Researcher: The target is a BRO family protein from Shewanella, possibly a single domain of it.

Its sequence is: MRVVPDFKDGQPYFVAKDVAETLGFTHVPKANALCPSRVVLKKSEVCTAKVQTLFDSKTQPSVTLIPESDLYRLVMRSKLPSAQAFQDWVCGTVLPAIRKDGAYIMGEEKGINWK

The starting design, a 63-residue minibinder, is: SHLRNFIFILKIIRRSYRRVRDSPGMSPSTRALLSRFIRELNRMIRRDKAAAGLPIDADDDDD

This is the structural model for those sequences.
């Protein structure tokens, strides 16, 4: 898995092809279309050392990078058993716990009884 | 393999949760919630490593 740390706005970006293949997508262009925040880097535009290594092992003229938000979009579409276990955890545990622990009433302090 | 590479994705997500939890000004209740999620991610990573025949390391413990 190829990662570019601190690529944009201090956020890591991931090579979309590597993520898609990891998640069992058979059609990489279709997976890329699910990623609205993707960035396409062209080999002719690369001027920093931290991104030049993305092209050394490739015959492609470009590489597509995605942020963590698009990583989650791909994970949520994956049919892999481990990816589906992660989906079940996010939907069944993480999001319900945030709703319960954060507050049930908008804009109120946590000490206010909302039940 | 797909499983080894998916473990890497889980580690990326765990690192993101650690960064948010350890951010300045984070409330104690939010830190506790993120610590719970990190522990659950550690369990997933240990389970997947065992299935892949990979060793557990110190980062896979409670955080």
């Amino acid at each position: 898995m190829r990662v570019v740390p601190d690529f944009k706005d201090g956020q890591p970006y991931f090579v979309a092809k590597d993520v898609a293949e990891t998640l069992g997508f058979t059609h990489v262009p279709k997976a890329n279309a699910l990623c609205p925040s993707r960035v396409v880097l062209k080999k002719s535009e690369v001027c920093t050392a931290k991104v030049q290594t993305l092209f050394d092992s490739k015959t492609q003229p470009s590489v597509t990078l995605i942020p963590e938000s698009d990583l989650y979009r791909l994970v949520m579409r994956s049919k892999l058993p481990s990816a589906q276990a992660f989906q079940d955890w996010v939907c069944g545990t993480v999001l319900p716990a945030i709703r319960k622990d954060g507050a049930y009433i908008m804009g109120e302090e946590k000490g206010i009884n909302w039940k | 393999s797909h499983l080894r590479n998916f473990i890497f994705i889980l580690k990326i997500i765990r690192r993101s949760y650690r960064r948010v939890r350890d951010s300045p000004g984070m409330s104690p209740s939010t830190r506790a919630l993120l610590s719970r999620f990190i522990r659950e991610l550690n369990r997933m990573i240990r389970r997947d490593k065992a299935a892949a025949g990979l060793p557990i390391d110190a980062d896979d413990d409670d955080d």

What is the site like?

Modeller: It is mostly helical, with nonpolar target residues such as Leu23, Phe86, Trp89 and Ile98 alongside polar ones such as Glu68, Ser82 and Asp101. All structures and effects on binding here are computed estimates, with no experimental test behind them.

Researcher: Each step modifies the best design so far. What does Phe6Ile/Glu40Leu/Asp48Thr do to the starting binder?

Modeller: It ranks lower and is dropped. It removes a ring from the binder's first helix and two negative charges from its second. Neither design can be placed reliably on the target, so contacts cannot explain the decline.

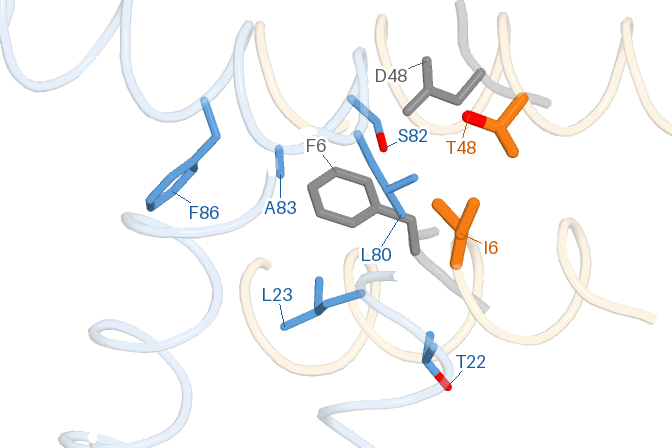
Phe6Ile and Asp48Thr near target Leu23, Ser82 and Phe86, with old side chains gray, new ones orange and target residues blue. Only one of the repeated predictions is pictured each time, with dashes for its possible hydrogen bonds; the text follows the consensus of the predictions, so the two can differ.

Researcher: And Asp48Thr alone?

Modeller: It is predicted to be harmless but brings no gain, and placement stays uncertain. This suggests that the previous decline involves the other replacements.

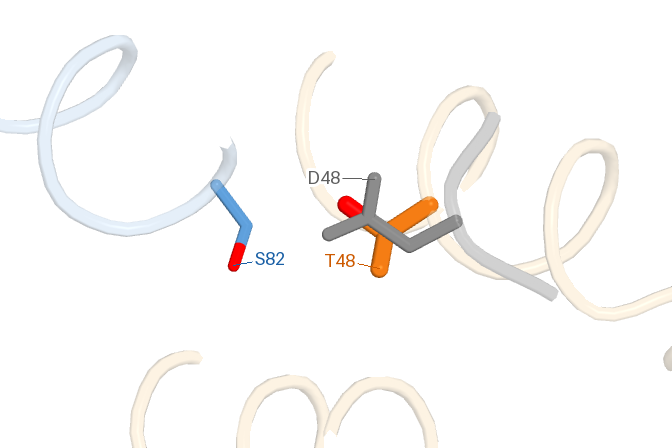
Asp48Thr beside target Ser82.

Researcher: What about Leu3Thr/Leu33Met/Phe37Trp?

Modeller: The ranking hardly moves, so the start stays. In the binder's second helix, Trp37 rests against target Trp89, Val94 and Ile98, while Met33 grazes target Asp101. Thr3, in the first, just reaches target Ser82. These contacts bring no net benefit.

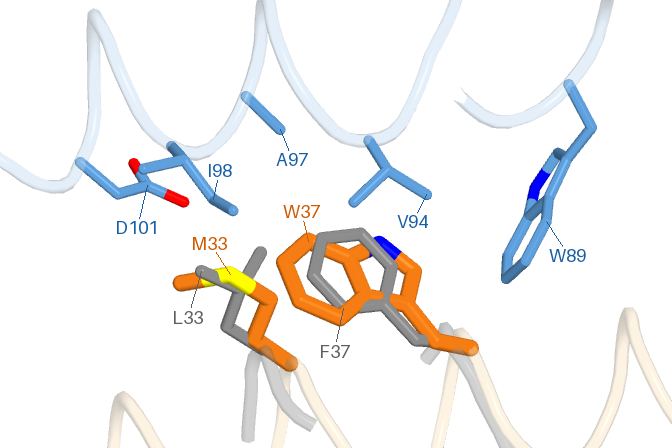
Phe37Trp and Leu33Met with target Trp89, Val94, Ile98 and Asp101.

Researcher: How does Ala58Pro fare?

Modeller: It ranks level with the start and is set aside. Proline would stiffen this binder loop, but no dependable binding arrangement emerges.

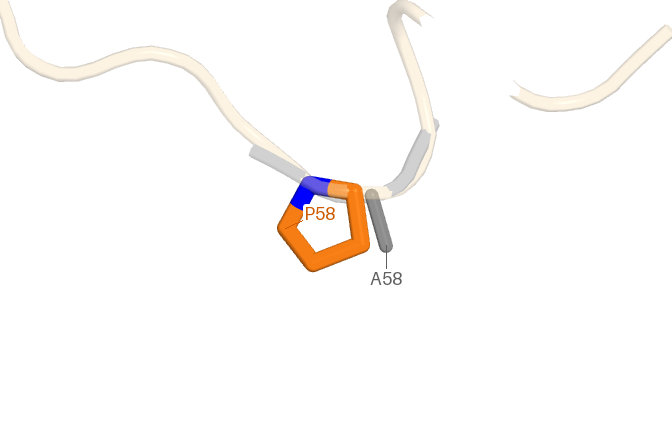
Ala58Pro, with no target residue near enough to draw.

Researcher: And Phe6Met/Leu10Val/Tyr17Phe?

Modeller: These are predicted to be harmless together, but are not kept. They shrink two nonpolar side chains and remove a hydroxyl in the first helix, leaving the interface unresolved.

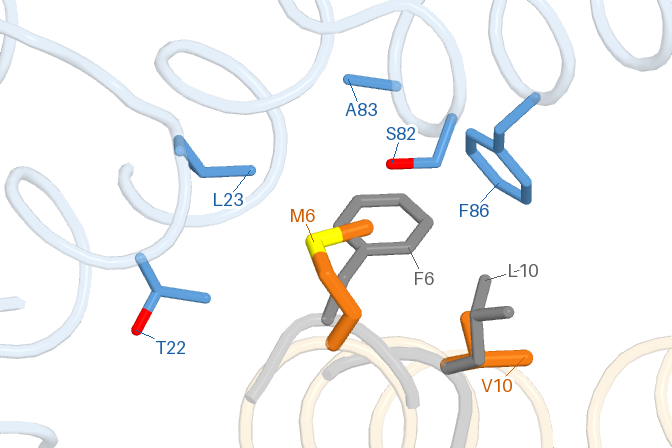
Phe6Met and Leu10Val near target Leu23, Ala83 and Phe86.

Researcher: What does Ser16Asn do?

Modeller: It leaves the ranking about unchanged, and the start stands. One polar side chain replaces another in the first helix, with no trustworthy contacts to compare.

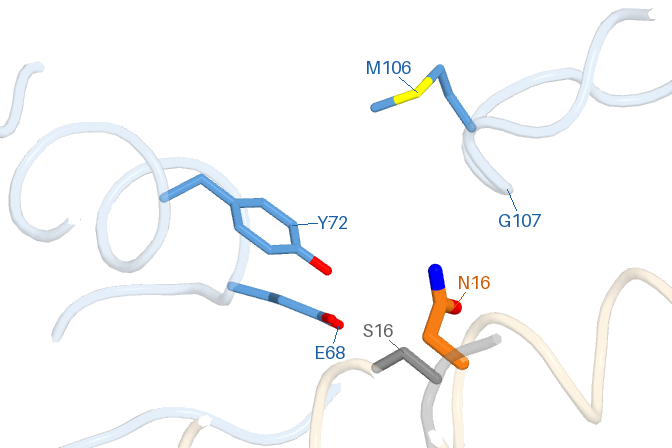
Ser16Asn near target Glu68 and Tyr72.

Researcher: What about Asn5Gly?

Modeller: It ranks far higher and becomes the best design so far. The binder now takes a defined position, with Gly5 of its first helix lightly brushing target Met1 and Thr22. Glycine usually costs helix stability, but having no side chain probably lets this helix approach the target closely.

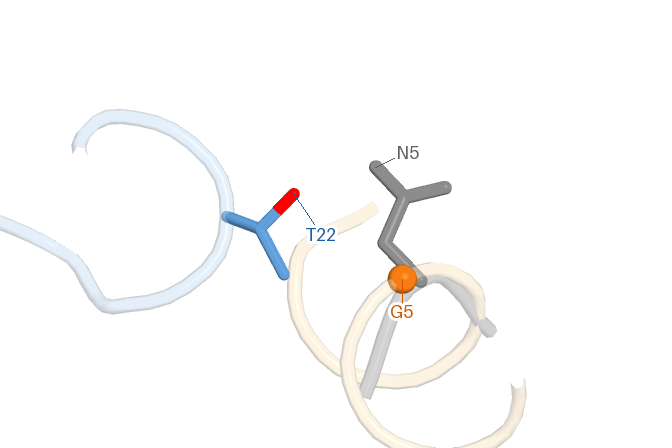
Asn5Gly beside target Thr22.

Researcher: From there, how does Gly5Asn/Val20Ile/Phe37Ala fare?

Modeller: It ranks far lower and is discarded. The defined placement disappears. Asparagine returns at the close approach, and the binder loses the Phe37 ring that lies against target Trp89, Val94, Ala97 and Ile98. Binder Val20 has no consistent contact to lose. Crowding and lost burial are both plausible, but this step cannot separate them.

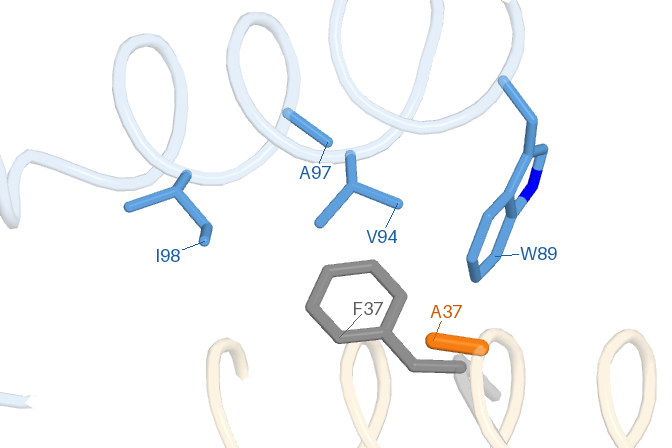
Phe37Ala with target Trp89, Val94, Ala97 and Ile98.

Researcher: And Phe6Tyr/Phe8Met/Met44Trp?

Modeller: That set is predicted to be very harmful. Beforehand, binder Phe6 nestles among target Leu23, Val75, Ser82, Ala83 and Phe86, Phe8 meets target Met1 and Val3, and Met44 meets target Trp89. Afterward, the binder has no reliable position, and no single replacement can be blamed.

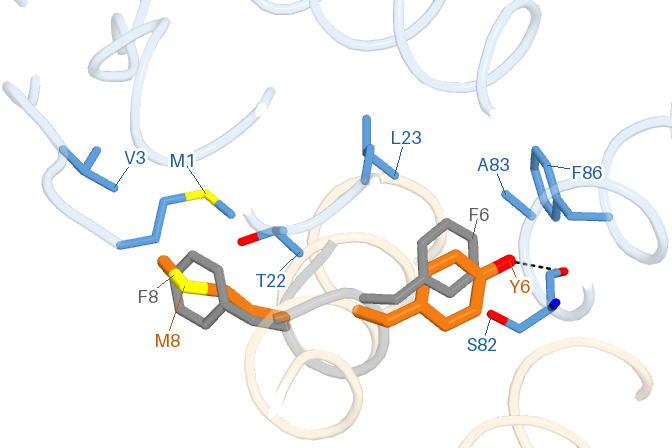
Phe6Tyr and Phe8Met near target Met1, Val3, Leu23 and Phe86.

Researcher: What comes of Ile13Val/Arg43Ala/Asp48Tyr?

Modeller: It ranks higher, and all three carry forward. Binder Val13 keeps isoleucine's contacts with target Tyr72 and Phe86. Position 48 trades a hydrogen bond to target Ser82 for packing against it, while position 43 makes no lasting contact either way. Elsewhere, binder Tyr17 gains target Trp89 and Leu33 gains target Ala97 and Ile98, though Phe6 loses target Val75. The helices may settle differently, but the credit belongs to the set.

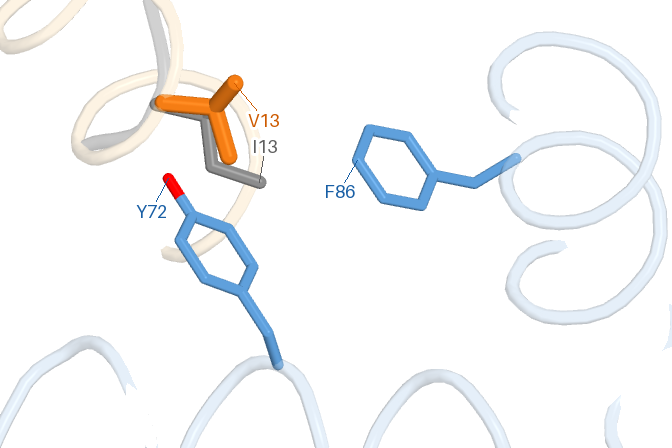
Ile13Val with target Tyr72 and Phe86.

Researcher: How about Phe8Ile/Thr30Tyr/Met44Phe?

Modeller: This ranks lower and is not kept. Binder Phe44 reaches target Ala85 and Phe86 as well as Trp89, and Tyr48 gains a hydrogen bond to the backbone of target Ser82. However, binder position 8 loses target Val3, and Tyr17 loses target Trp89. Position 30 has no stable contact before or after. The losses may outweigh the additions.

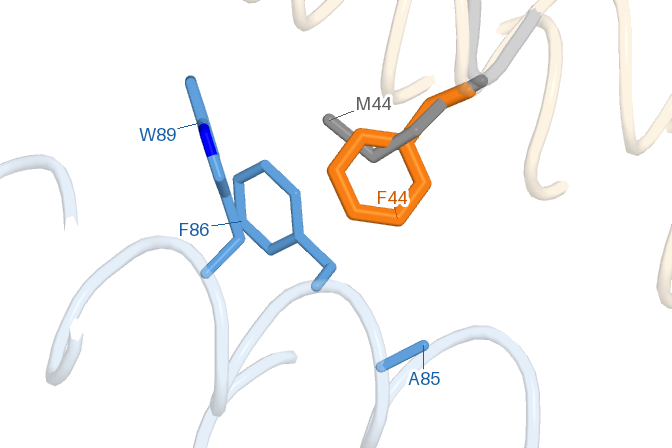
Met44Phe with target Ala85, Phe86 and Trp89.

Researcher: And Met44Leu by itself?

Modeller: It is predicted to be strongly harmful. Binder position 44 loses its hold on target Trp89, although Tyr48 again gains that backbone hydrogen bond. Methionine's longer, flexible chain probably reaches the ring where branched leucine cannot.

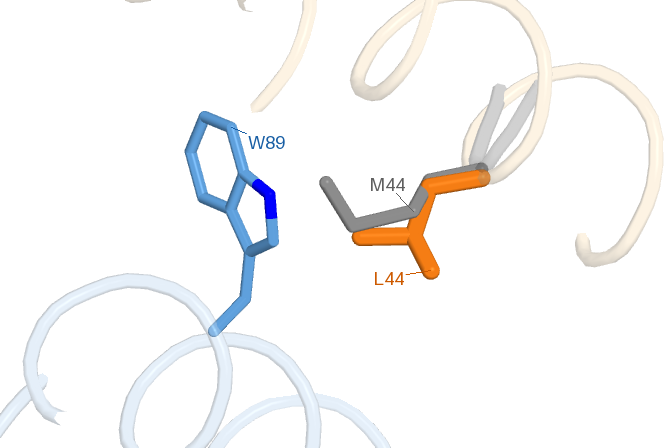
Met44Leu beside target Trp89.

Researcher: What does Phe6Tyr do alone?

Modeller: The design ranks much lower. Tyrosine keeps target Ser82 and Phe86 and hydrogen-bonds to that serine's backbone, but loses target Leu23 and Ala83. Binder Tyr48 also slips off target Ser82. Accommodating the hydroxyl seems to draw the ring out of its largely nonpolar pocket.

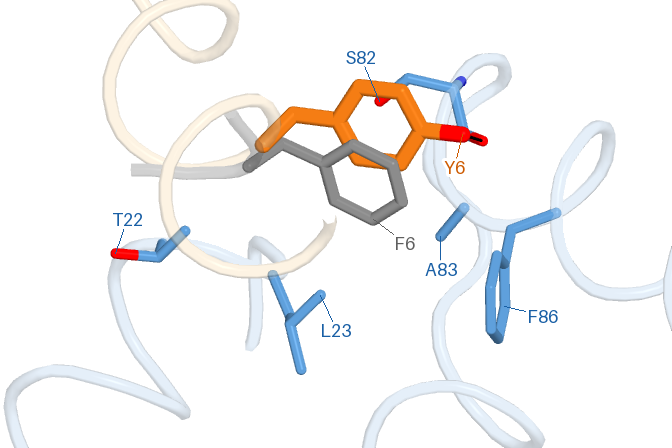
Phe6Tyr among target Leu23, Ser82, Ala83 and Phe86.

Researcher: And Gly5Ser?

Modeller: It ranks far lower, so glycine stays. Serine presses against target Thr22, which glycine only skims. Given that asparagine also fares poorly here, even a small side chain appears to crowd this spot.

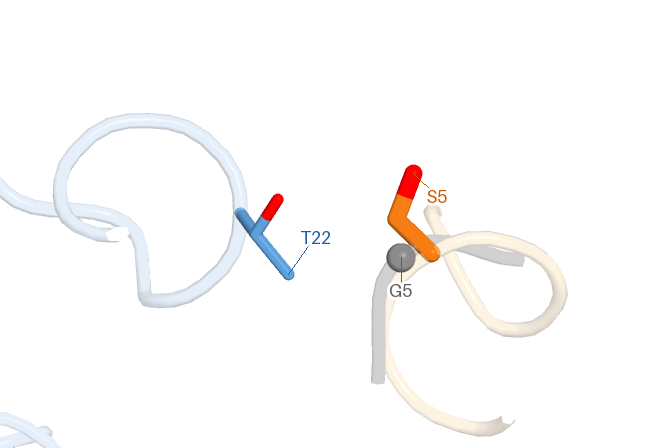
Gly5Ser beside target Thr22.

Researcher: How does Leu34Trp fare?

Modeller: It is predicted to be helpful and joins the best design so far. Leucine at this second-helix position has no persistent target contact, whereas tryptophan reaches target Ile98. Its large ring probably extends the buried nonpolar surface.

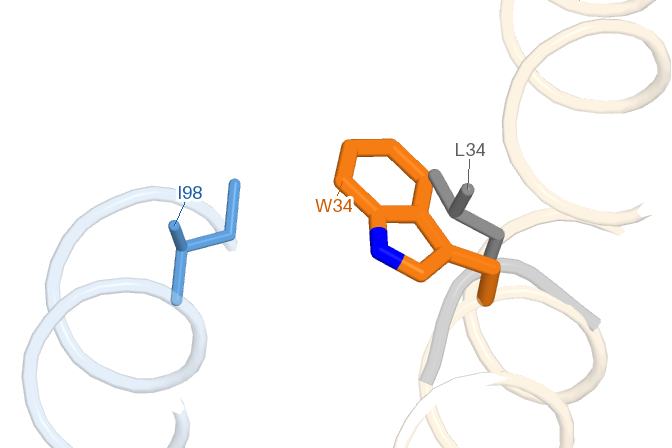
Leu34Trp beside target Ile98.

Researcher: What about Leu10His/Arg36Leu/Glu40Thr?

Modeller: It ranks far lower, and the placement becomes uncertain. Before the change, binder Leu10 sits against target Phe86, Arg36 grazes target Thr93, and Glu40 both leans on target Trp89 and hydrogen-bonds to it. Burying a polar histidine or losing that bond could be costly, but neither is isolated.

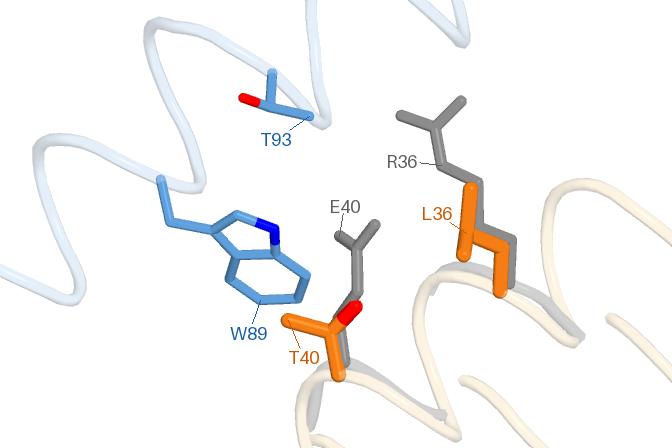
Glu40Thr and Arg36Leu with target Trp89 and Thr93.

Researcher: And Ile12Thr?

Modeller: The replacement is predicted to be harmless, though it is not adopted. Both side chains contact target Phe14 from the first helix, so threonine's similar branched shape may be enough.

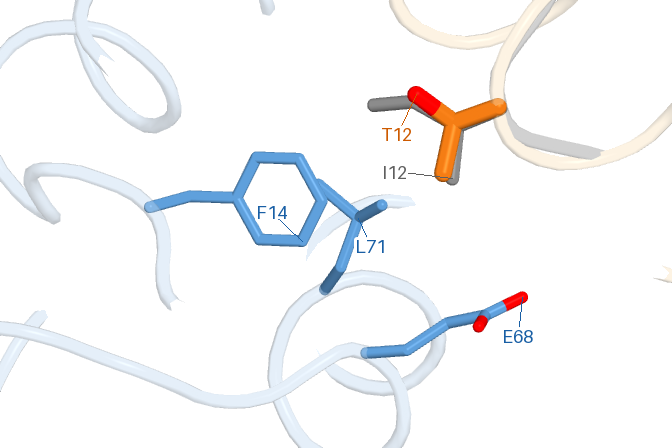
Ile12Thr near target Phe14, Glu68 and Leu71.

Researcher: What does Ile9Glu do?

Modeller: It is predicted to be very harmful. Binder Ile9 lies against target Met1 and Leu23, and with glutamate no dependable arrangement remains. A charge is probably costly against that nonpolar patch.

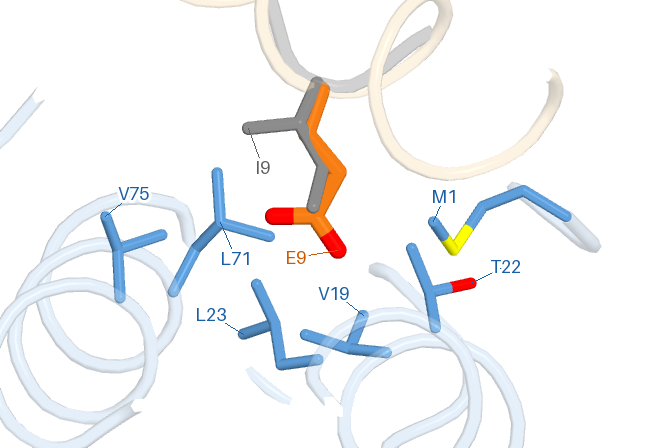
Ile9Glu, laid onto the earlier design's pose, near target Met1, Leu23 and Val75.

Researcher: Which design is best overall?

Modeller: The one carrying Asn5Gly/Ile13Val/Leu34Trp/Arg43Ala/Asp48Tyr. It ranks far higher than the start, and its interface is predicted with confidence.

Its sequence is: SHLRGFIFILKIVRRSYRRVRDSPGMSPSTRALWSRFIRELNAMIRRYKAAAGLPIDADDDDD

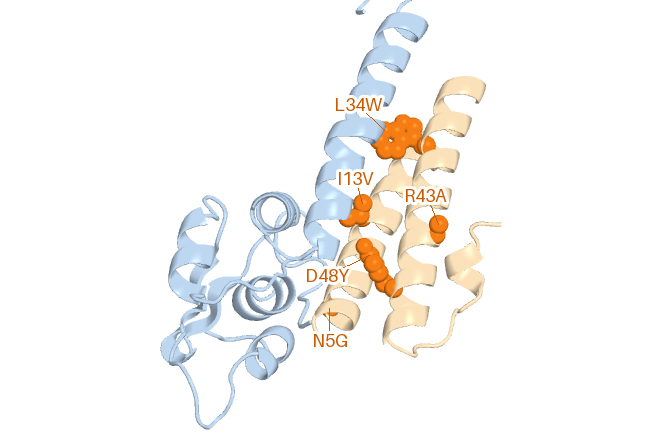
The final complex, with the target pale blue, the binder pale orange and side chains that differ from the start as orange spheres.

Researcher: What does this target want from a binder?

Modeller: The predictions favor two helices presenting a closely fitted, mostly nonpolar face. On the binder's first helix, they favor glycine at 5 beside target Thr22, phenylalanine at 6 between target Leu23 and Phe86, and a nonpolar side chain such as isoleucine at 9. Binder Phe8 covers target Met1 and Val3, Leu10 and Val13 meet target Phe86, and position 12 tolerates threonine.

On the second helix, they favor flexible methionine at 44 against target Trp89 and bulky tryptophan at 34 against target Ile98. Binder Phe37 spans those two target residues, while Tyr17, Glu40 and Leu41 also gather around target Trp89. Modelled hydrogen bonds join binder His2 to the backbone of target Glu21 and Thr22, Ser16 to target Glu68, Thr30 to target Asp101, and Glu40 to target Trp89, though their separate worth in this interface is unknown.

The predictions disfavor a side chain at binder position 5, a ring hydroxyl at 6, a negative charge at 9 and leucine at 44. In these steps, a new hydrogen bond does not appear to make up for lost nonpolar packing.